Nanobody variants against a Nocardioides ANTAR domain-containing protein

The target, from an ANTAR domain-containing protein of Nocardioides: MSGTPPPPGGPAEPTDALRDEVAHLHEAVRSQRDIGMAIGLLSARYSCSTEQAWRTMLRVSQDSNTKVRTVARILVATHDGSADAADAAVLATFVDHLPPSGWPTGPWTEEDLAP

The starting nanobody (VHH): QLQLQESGPGLVKPSETLSLTCTVSGGSISTGLYFWSWIRQPPGKGLEWIGHIFGGRSTKYNPSLENRVTISVDTSKNQFSLKLSSVTAADTAVYYCAREIKRGDGRVIIDYRGQGTLVTVSS

This is the structural model for those sequences.
Amino acid sequence: MSGTPPPPGGPAEPTDALRDEVAHLHEAVRSQRDIGMAIGLLSARYSCSTEQAWRTMLRVSQDSNTKVRTVARILVATHDGSADAADAAVLATFVDHLPPSGWPTGPWTEEDLAP
Amino acid sequence: QLQLQESGPGLVKPSETLSLTCTVSGGSISTGLYFWSWIRQPPGKGLEWIGHIFGGRSTKYNPSLENRVTISVDTSKNQFSLKLSSVTAADTAVYYCAREIKRGDGRVIIDYRGQGTLVTVSS
């Protein structure tokens, strides 16, 4: 050791920079996973294409001034029953961007009340 | 086998608050991206949507009622509730709780509902 250079490529010292990079990579993977999950959940639940689900998430992101990865996380958390009170404004924006039928102003028929 | 059952007083005095609870069994109200709604049918009239709750927090109400309506969720009891304040005889109706499916084409379908409970507003 004395008087010779350390071997190349050895793990001399893990640095905080490496730990930070691993944390950033894990966060990026989680964000991409959340987006894919939210698209799938919306497409299945609302019988719309995955492209329509994605566009809805983008519009919610725009109108709520919230990153799309955060919209995705909130939708997945809501599906899982773990959304919190801070998410309420994004959820309200999401509901407004579902293909709105408007509730009928006249009477419903019994066919509207599926058994 | 999802089932919904309304409960609450059948008689409410004018100016008081109508309070109903929907108990859900066979499934969870806190998962699945569903809308949980209240609807009513006054005697001899059509069905009227009162409002719904999504995600345990996001509510929307019929504009004709919105100043008097609160819908809330109790996830620990798997229940959601209706409060309608300042009732009059016009609020006499059969009240139903329901689960909505909102379709991508804008249609709204009720896929499960309770049997309904009559609430009479009378002195």

The site spans target helices carrying R45, Y46, T78, H79 and V95, along with a loop carrying W103 and W108. The binder's CDR1 and CDR2 loops lie mainly against the helices, while CDR3 reaches target Y46 and S47 and joins the framework around the two tryptophans. Residues are numbered sequentially along each chain, not by an antibody scheme. Nothing here is measured: all structures and outcomes are computed predictions.

Is it true that F54K+R103W would leave binding unaffected? No, predicted binding drops, and the start remains the working design. Binder F54 rests against target F94 and V95, and binder R103 hydrogen-bonds to target S47. The variant has no reliable pose, but a charge in that greasy patch or the loss of the polar contact could be responsible.

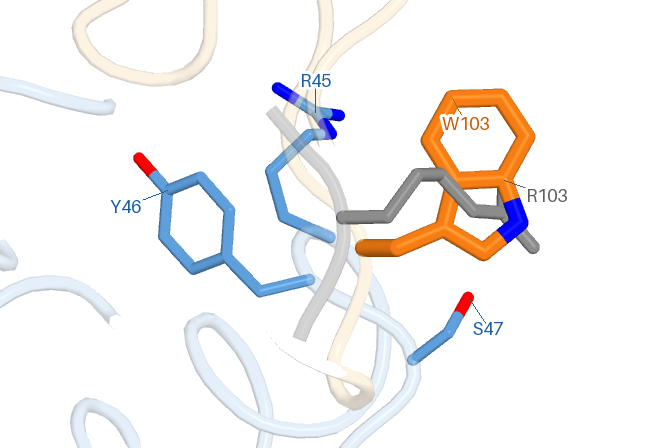
R103W is overlaid on the earlier pose near target R45, Y46 and S47, with the old side chain gray, the new one orange and target residues blue. The close-ups each come from a single predicted structure, whose polar contacts are dashed; only those that persist from model to model count as bonds in the text.

Could L33F+I110L cost the binder some of its grip? Yes, the modelled grip loosens. In CDR1, L33 fits against target T78 and H79, while I110 in CDR3 meets target W108. Both replacements are hydrophobic, so shape may be the problem, though their new contacts are uncertain.

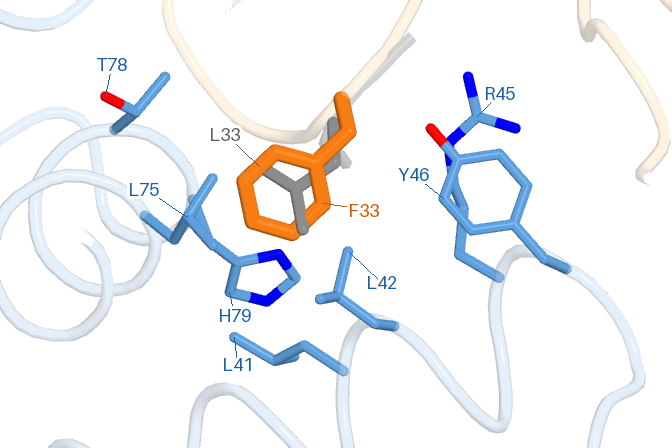
L33F is shown with target Y46, T78 and H79.

Which better describes S58V+V108Y, a stronger binder than the working design or a weaker one? It is predicted to be stronger and becomes the working design. In CDR2, S58 only grazes target L91, A92 and V95, whereas valine settles against all three, as suits a nonpolar patch. In CDR3, Y108 keeps the contact with target W103, and framework L47 gains a backbone hydrogen bond to target W108. This comparison cannot divide the credit between the mutations.

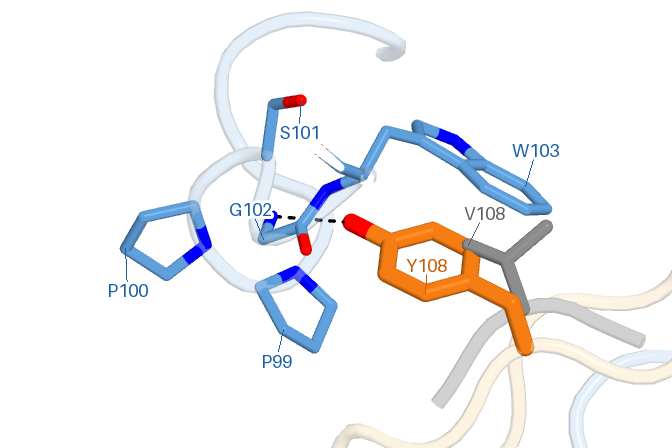
V108Y is shown beside target P99 through W103.

Would Y34E leave binding as it is? No, binding is expected to fall. In CDR1, Y34 both lies against target R45 and hydrogen-bonds to it. Glutamate might seem a natural partner for arginine, but no dependable pose emerges, suggesting that opposite charge cannot replace the ring's broad surface.

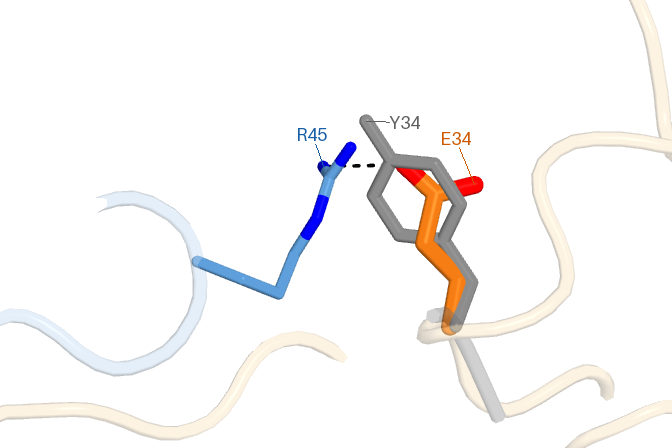
Y34E is shown with target R45.

Might S30T+Y108F weaken the binder's hold? Yes, the predicted hold weakens. Binder S30 makes a backbone hydrogen bond with target G81, and binder Y108 leans on target W103. The mutations only add a methyl group and remove a hydroxyl, and with the variant's placement uncertain, the contacts do not explain the loss.

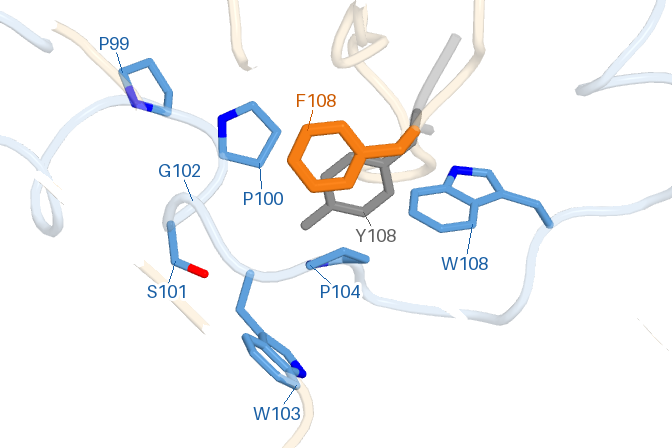
Y108F is shown with target S101, W103 and W108.

Is G32T+L33T a stronger binder than the working design, or a weaker one? It is far weaker in the prediction. The backbones of binder G32 and L33 hydrogen-bond to target H79 and Y46, respectively. The variant cannot be placed reliably, but threonine branches close to the backbone and may crowd this stretch, while offering less nonpolar reach than leucine.

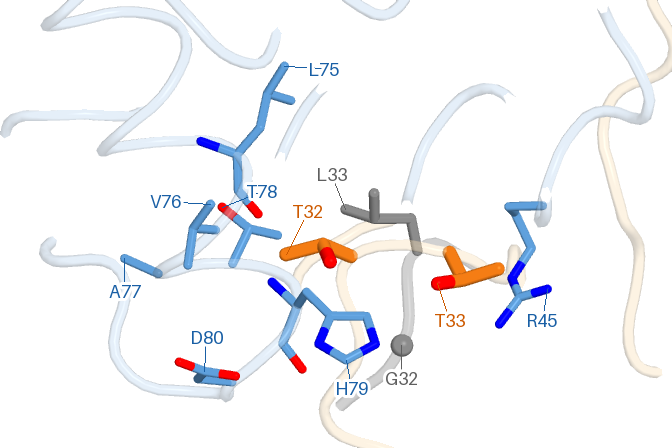
G32T+L33T is overlaid on the earlier pose near target R45, T78 and H79.

Is it true that S30R+Y34H would leave binding unaffected? Yes, predicted binding is essentially unchanged, and the working design stays. Binder R30 hydrogen-bonds to the backbone of target D80 and G81, where serine bonded only to G81. Binder H34 still lies against target R45 but lacks tyrosine's hydrogen bond, and binder R99 now brings a like charge near that arginine. Gains and losses may cancel.

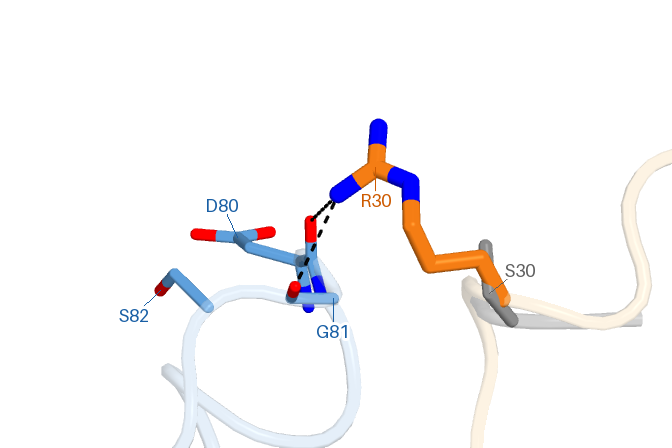
S30R is shown with target D80, G81 and S82.

Could K60E cost the binder some grip? Yes, the computed grip loosens. K60 in CDR2 has no consistent target contact, and the variant gives no trustworthy pose, so the contacts leave the cost of this charge reversal unexplained.

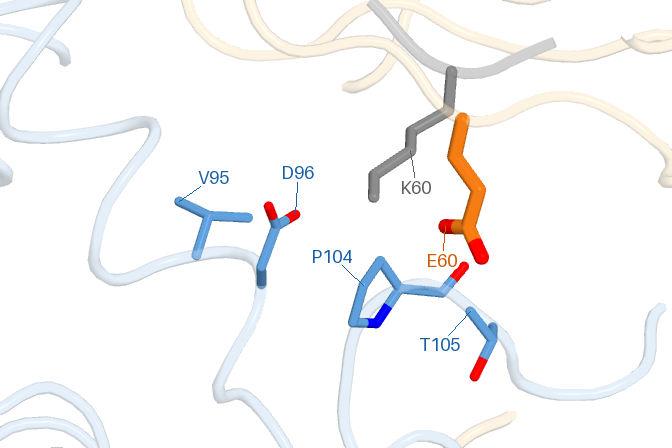
K60E is shown with target V95, D96, P104 and T105.

Does G32Y make a stronger binder or a weaker one? The prediction is a much weaker one. Binder G32 lies backbone to backbone with target H79. No clear pose emerges with tyrosine, whose large ring probably prevents the close approach that glycine allows.

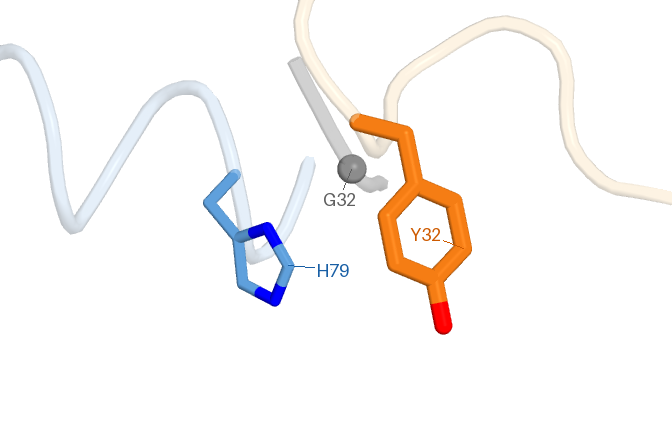
G32Y is shown with target H79.

Would binding be unaffected by S30N+F35P? No, predicted binding falls sharply. Binder S30 bonds to the backbone of target G81, and binder F35 sits by target V95 and L98. Proline removes an aromatic ring and constrains the backbone of CDR1, making it the likelier cause, but the pose is uncertain and neither mutation is tested alone.

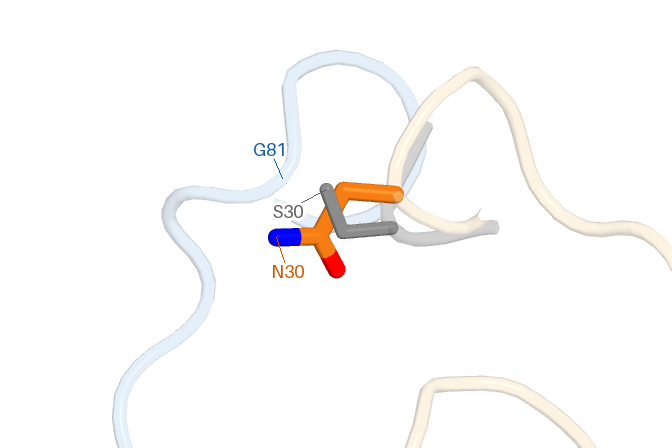
S30N is overlaid on the earlier pose beside target G81.

Could R57L loosen the binder's grip? No, the modelled grip tightens, and R57L joins the working design. This CDR2 position touches target A85 and A88 both before and after. Alanine side chains offer nothing to a charge, so leucine plausibly covers them without the cost of drawing arginine away from water.

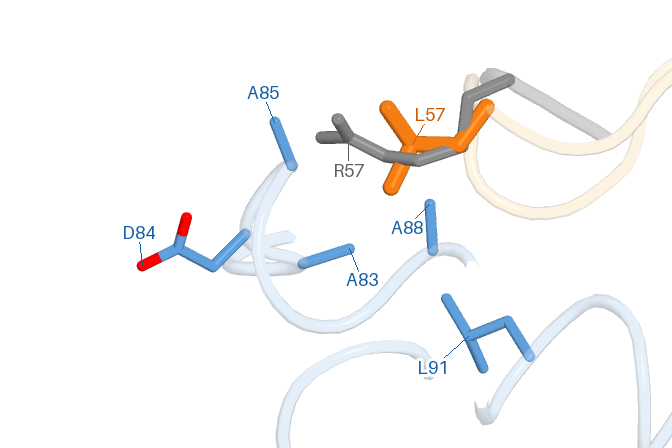
R57L is shown with target A83, D84, A85 and A88.

Which better describes G32N+Y34Q, stronger or weaker? It is predicted to be far weaker. Binder N32 loses glycine's backbone hydrogen bonds to target R45 and H79, only brushing T78 and H79. Binder Q34 touches target R45 without tyrosine's hydrogen bond. The pose shifts, and framework L47 parts from target W108, suggesting that a disturbance in CDR1 can spread across the interface.

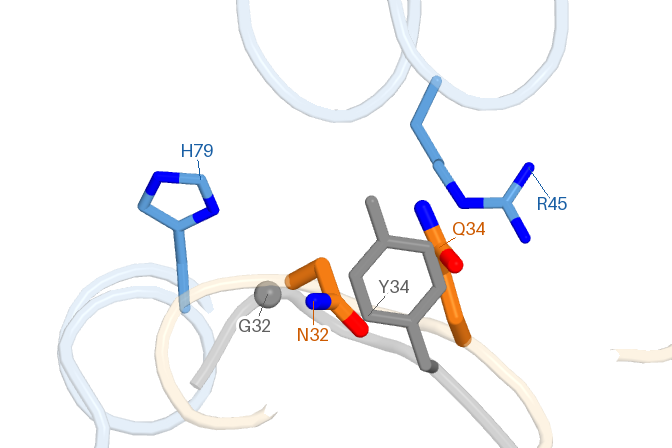
G32N+Y34Q is shown with target R45 and H79.

Is it true that T31S+K102L would make no difference to binding? Yes, essentially none is predicted, and neither mutation is kept. Binder T31's contact with target D80 fades with serine. In CDR3, L102 gives up lysine's hydrogen bond to the backbone of target P99 but lies against Y46, L98 and P99. Elsewhere, binder R107 gains a salt bridge to target D112 while binder Y108 leaves target W103, so the exchanges appear to balance.

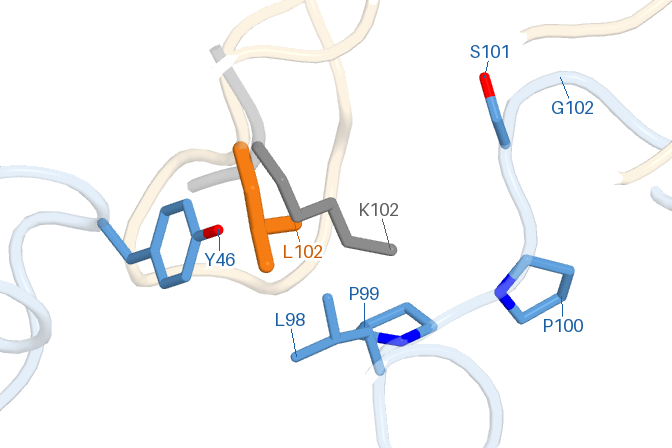
K102L is shown with target Y46, L98 and P99.

Might G32R+I110L cost the binder some of its hold? Yes, a great deal in the prediction. Binder G32 bonds to target R45 and H79, and binder I110 rests on target W108 and L113. The new contacts are unresolved. The loss matches the other replacements of G32, although I110L may contribute.

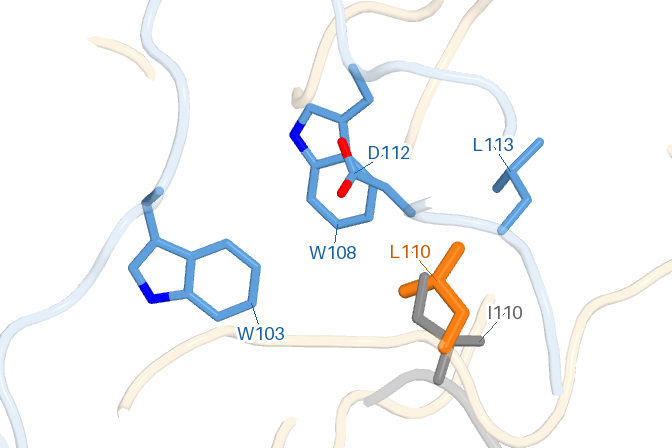
I110L is shown with target W103, W108, D112 and L113.

Is T31N+G104D stronger than the working design, or weaker? It is expected to bind far more weakly. Binder N31 trades contact with target D80 for a hydrogen bond to H79. In CDR3, D104 loses glycine's backbone bond to target Y46 and scarcely reaches S47. The pose shifts and binder Y34 loses its bond to target R45, so the new hydrogen bond seems poor compensation.

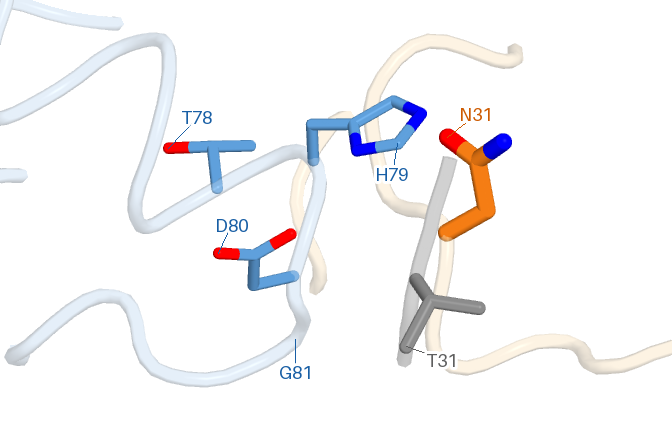
T31N is shown beside target T78 through G81.

Would G104E+Y108F leave binding unchanged? No, computed binding drops. Binder F108 touches target W103 and W108, where tyrosine touched S101 and W103. Binder E104 only skims the surface and, like aspartate, loses the backbone bond to target Y46. That shared loss suggests glycine suits the position, although Y108F may also play a part.

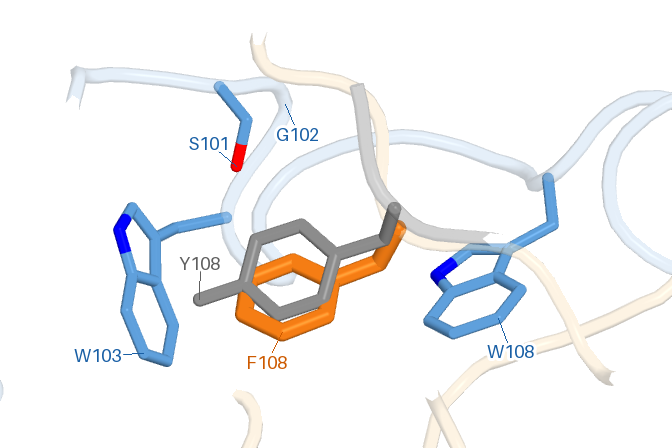
Y108F is shown with target S101, G102, W103 and W108.

Could I109L cost the binder some grip? No, the predicted grip stays about the same, and the working design is unchanged. I109 in CDR3 has no lasting target contact, whereas leucine reaches target D112. Binder L57 meanwhile loses touch with target A88, perhaps offsetting the gain.

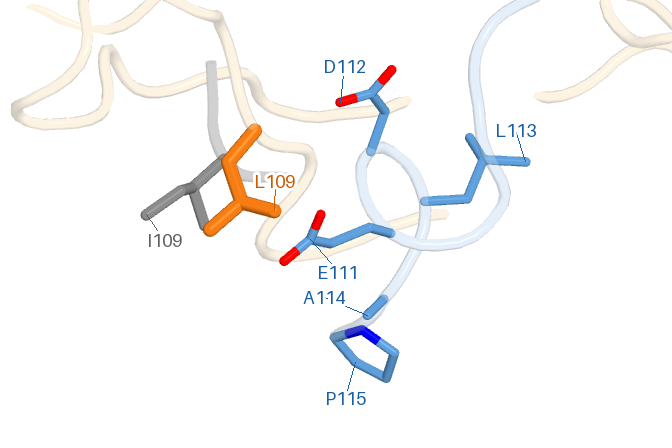
I109L is shown beside target E111 through P115.

Which better describes L33S+R107K, a stronger binder or a weaker one? It is modelled as far weaker. Binder L33 nestles against target T78 and H79, while binder R107 only grazes target E111, D112 and A114. No reliable pose emerges, but losing leucine's nonpolar bulk is the more plausible cause, as every design that replaces L33 fares worse.

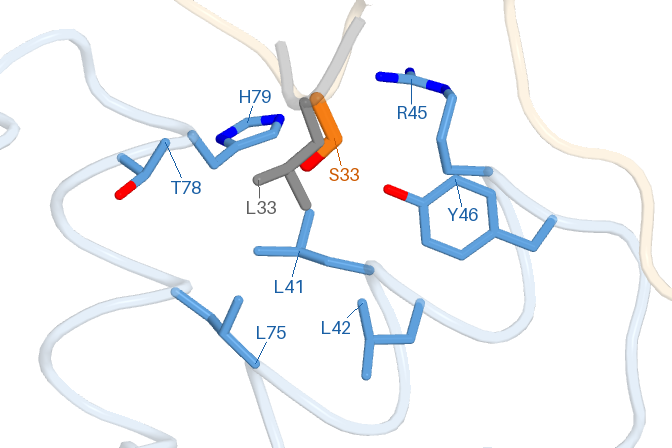
L33S is overlaid on the earlier pose near target Y46, T78 and H79.

Is it true that Y108V+I109L would leave binding unaffected? No, predicted binding rises greatly, and both mutations enter the working design. Restored to valine, binder position 108 lies against target P99 and S101 instead of S101 and W103, while binder L109 just brushes target D112. Binder W49 gains contact with target S101 and G102, and binder H52 hydrogen-bonds to S101, although binder L47 loses its backbone bond to target W108. Since I109L alone changes little, valine appears decisive, at least alongside L109, perhaps by letting the target loop settle closer.

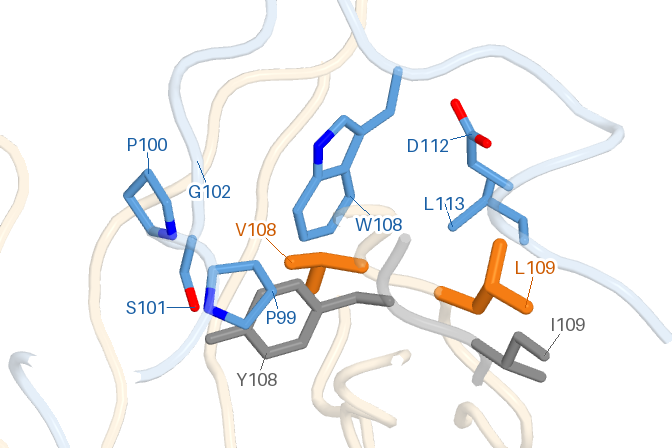
Y108V+I109L is shown with target P99, S101, W108 and D112.

The best design overall differs from the start by R57L+S58V+I109L and is predicted to bind far better: QLQLQESGPGLVKPSETLSLTCTVSGGSISTGLYFWSWIRQPPGKGLEWIGHIFGGLVTKYNPSLENRVTISVDTSKNQFSLKLSSVTAADTAVYYCAREIKRGDGRVLIDYRGQGTLVTVSS

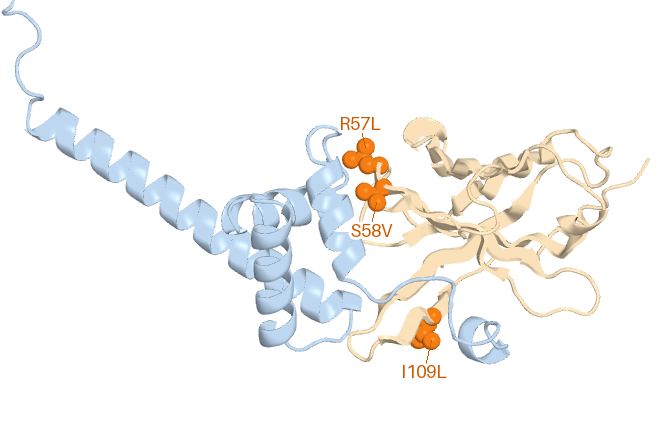
The final complex shows the target in pale blue and the binder in pale orange, with side chains that differ from the start as orange spheres.

Against this target, the predictions favor a close-fitting CDR1: G32 for backbone bonds to target R45 and H79, L33 against target T78 and H79, a ring such as Y34 over target R45, and F35 on target V95 and L98. In CDR2 they favor nonpolar side chains, with F54, L57 and V58 covering the target's hydrophobic surface from A83 to V95.

In CDR3 they favor G104 for its backbone bond to target Y46, a compact V108 by target P99 and S101 when paired with binder L109, and I110 joining the framework around target W108 and L113. Binder positions 30, 31, 102 and 109 tolerate some substitutions. The predictions argue against adding side chains at binder G32 or G104, putting small polar residues at 33, proline at 35 or glutamate at 34 or 60, and setting charges against the nonpolar patch, though several of these cautions rest on paired mutations.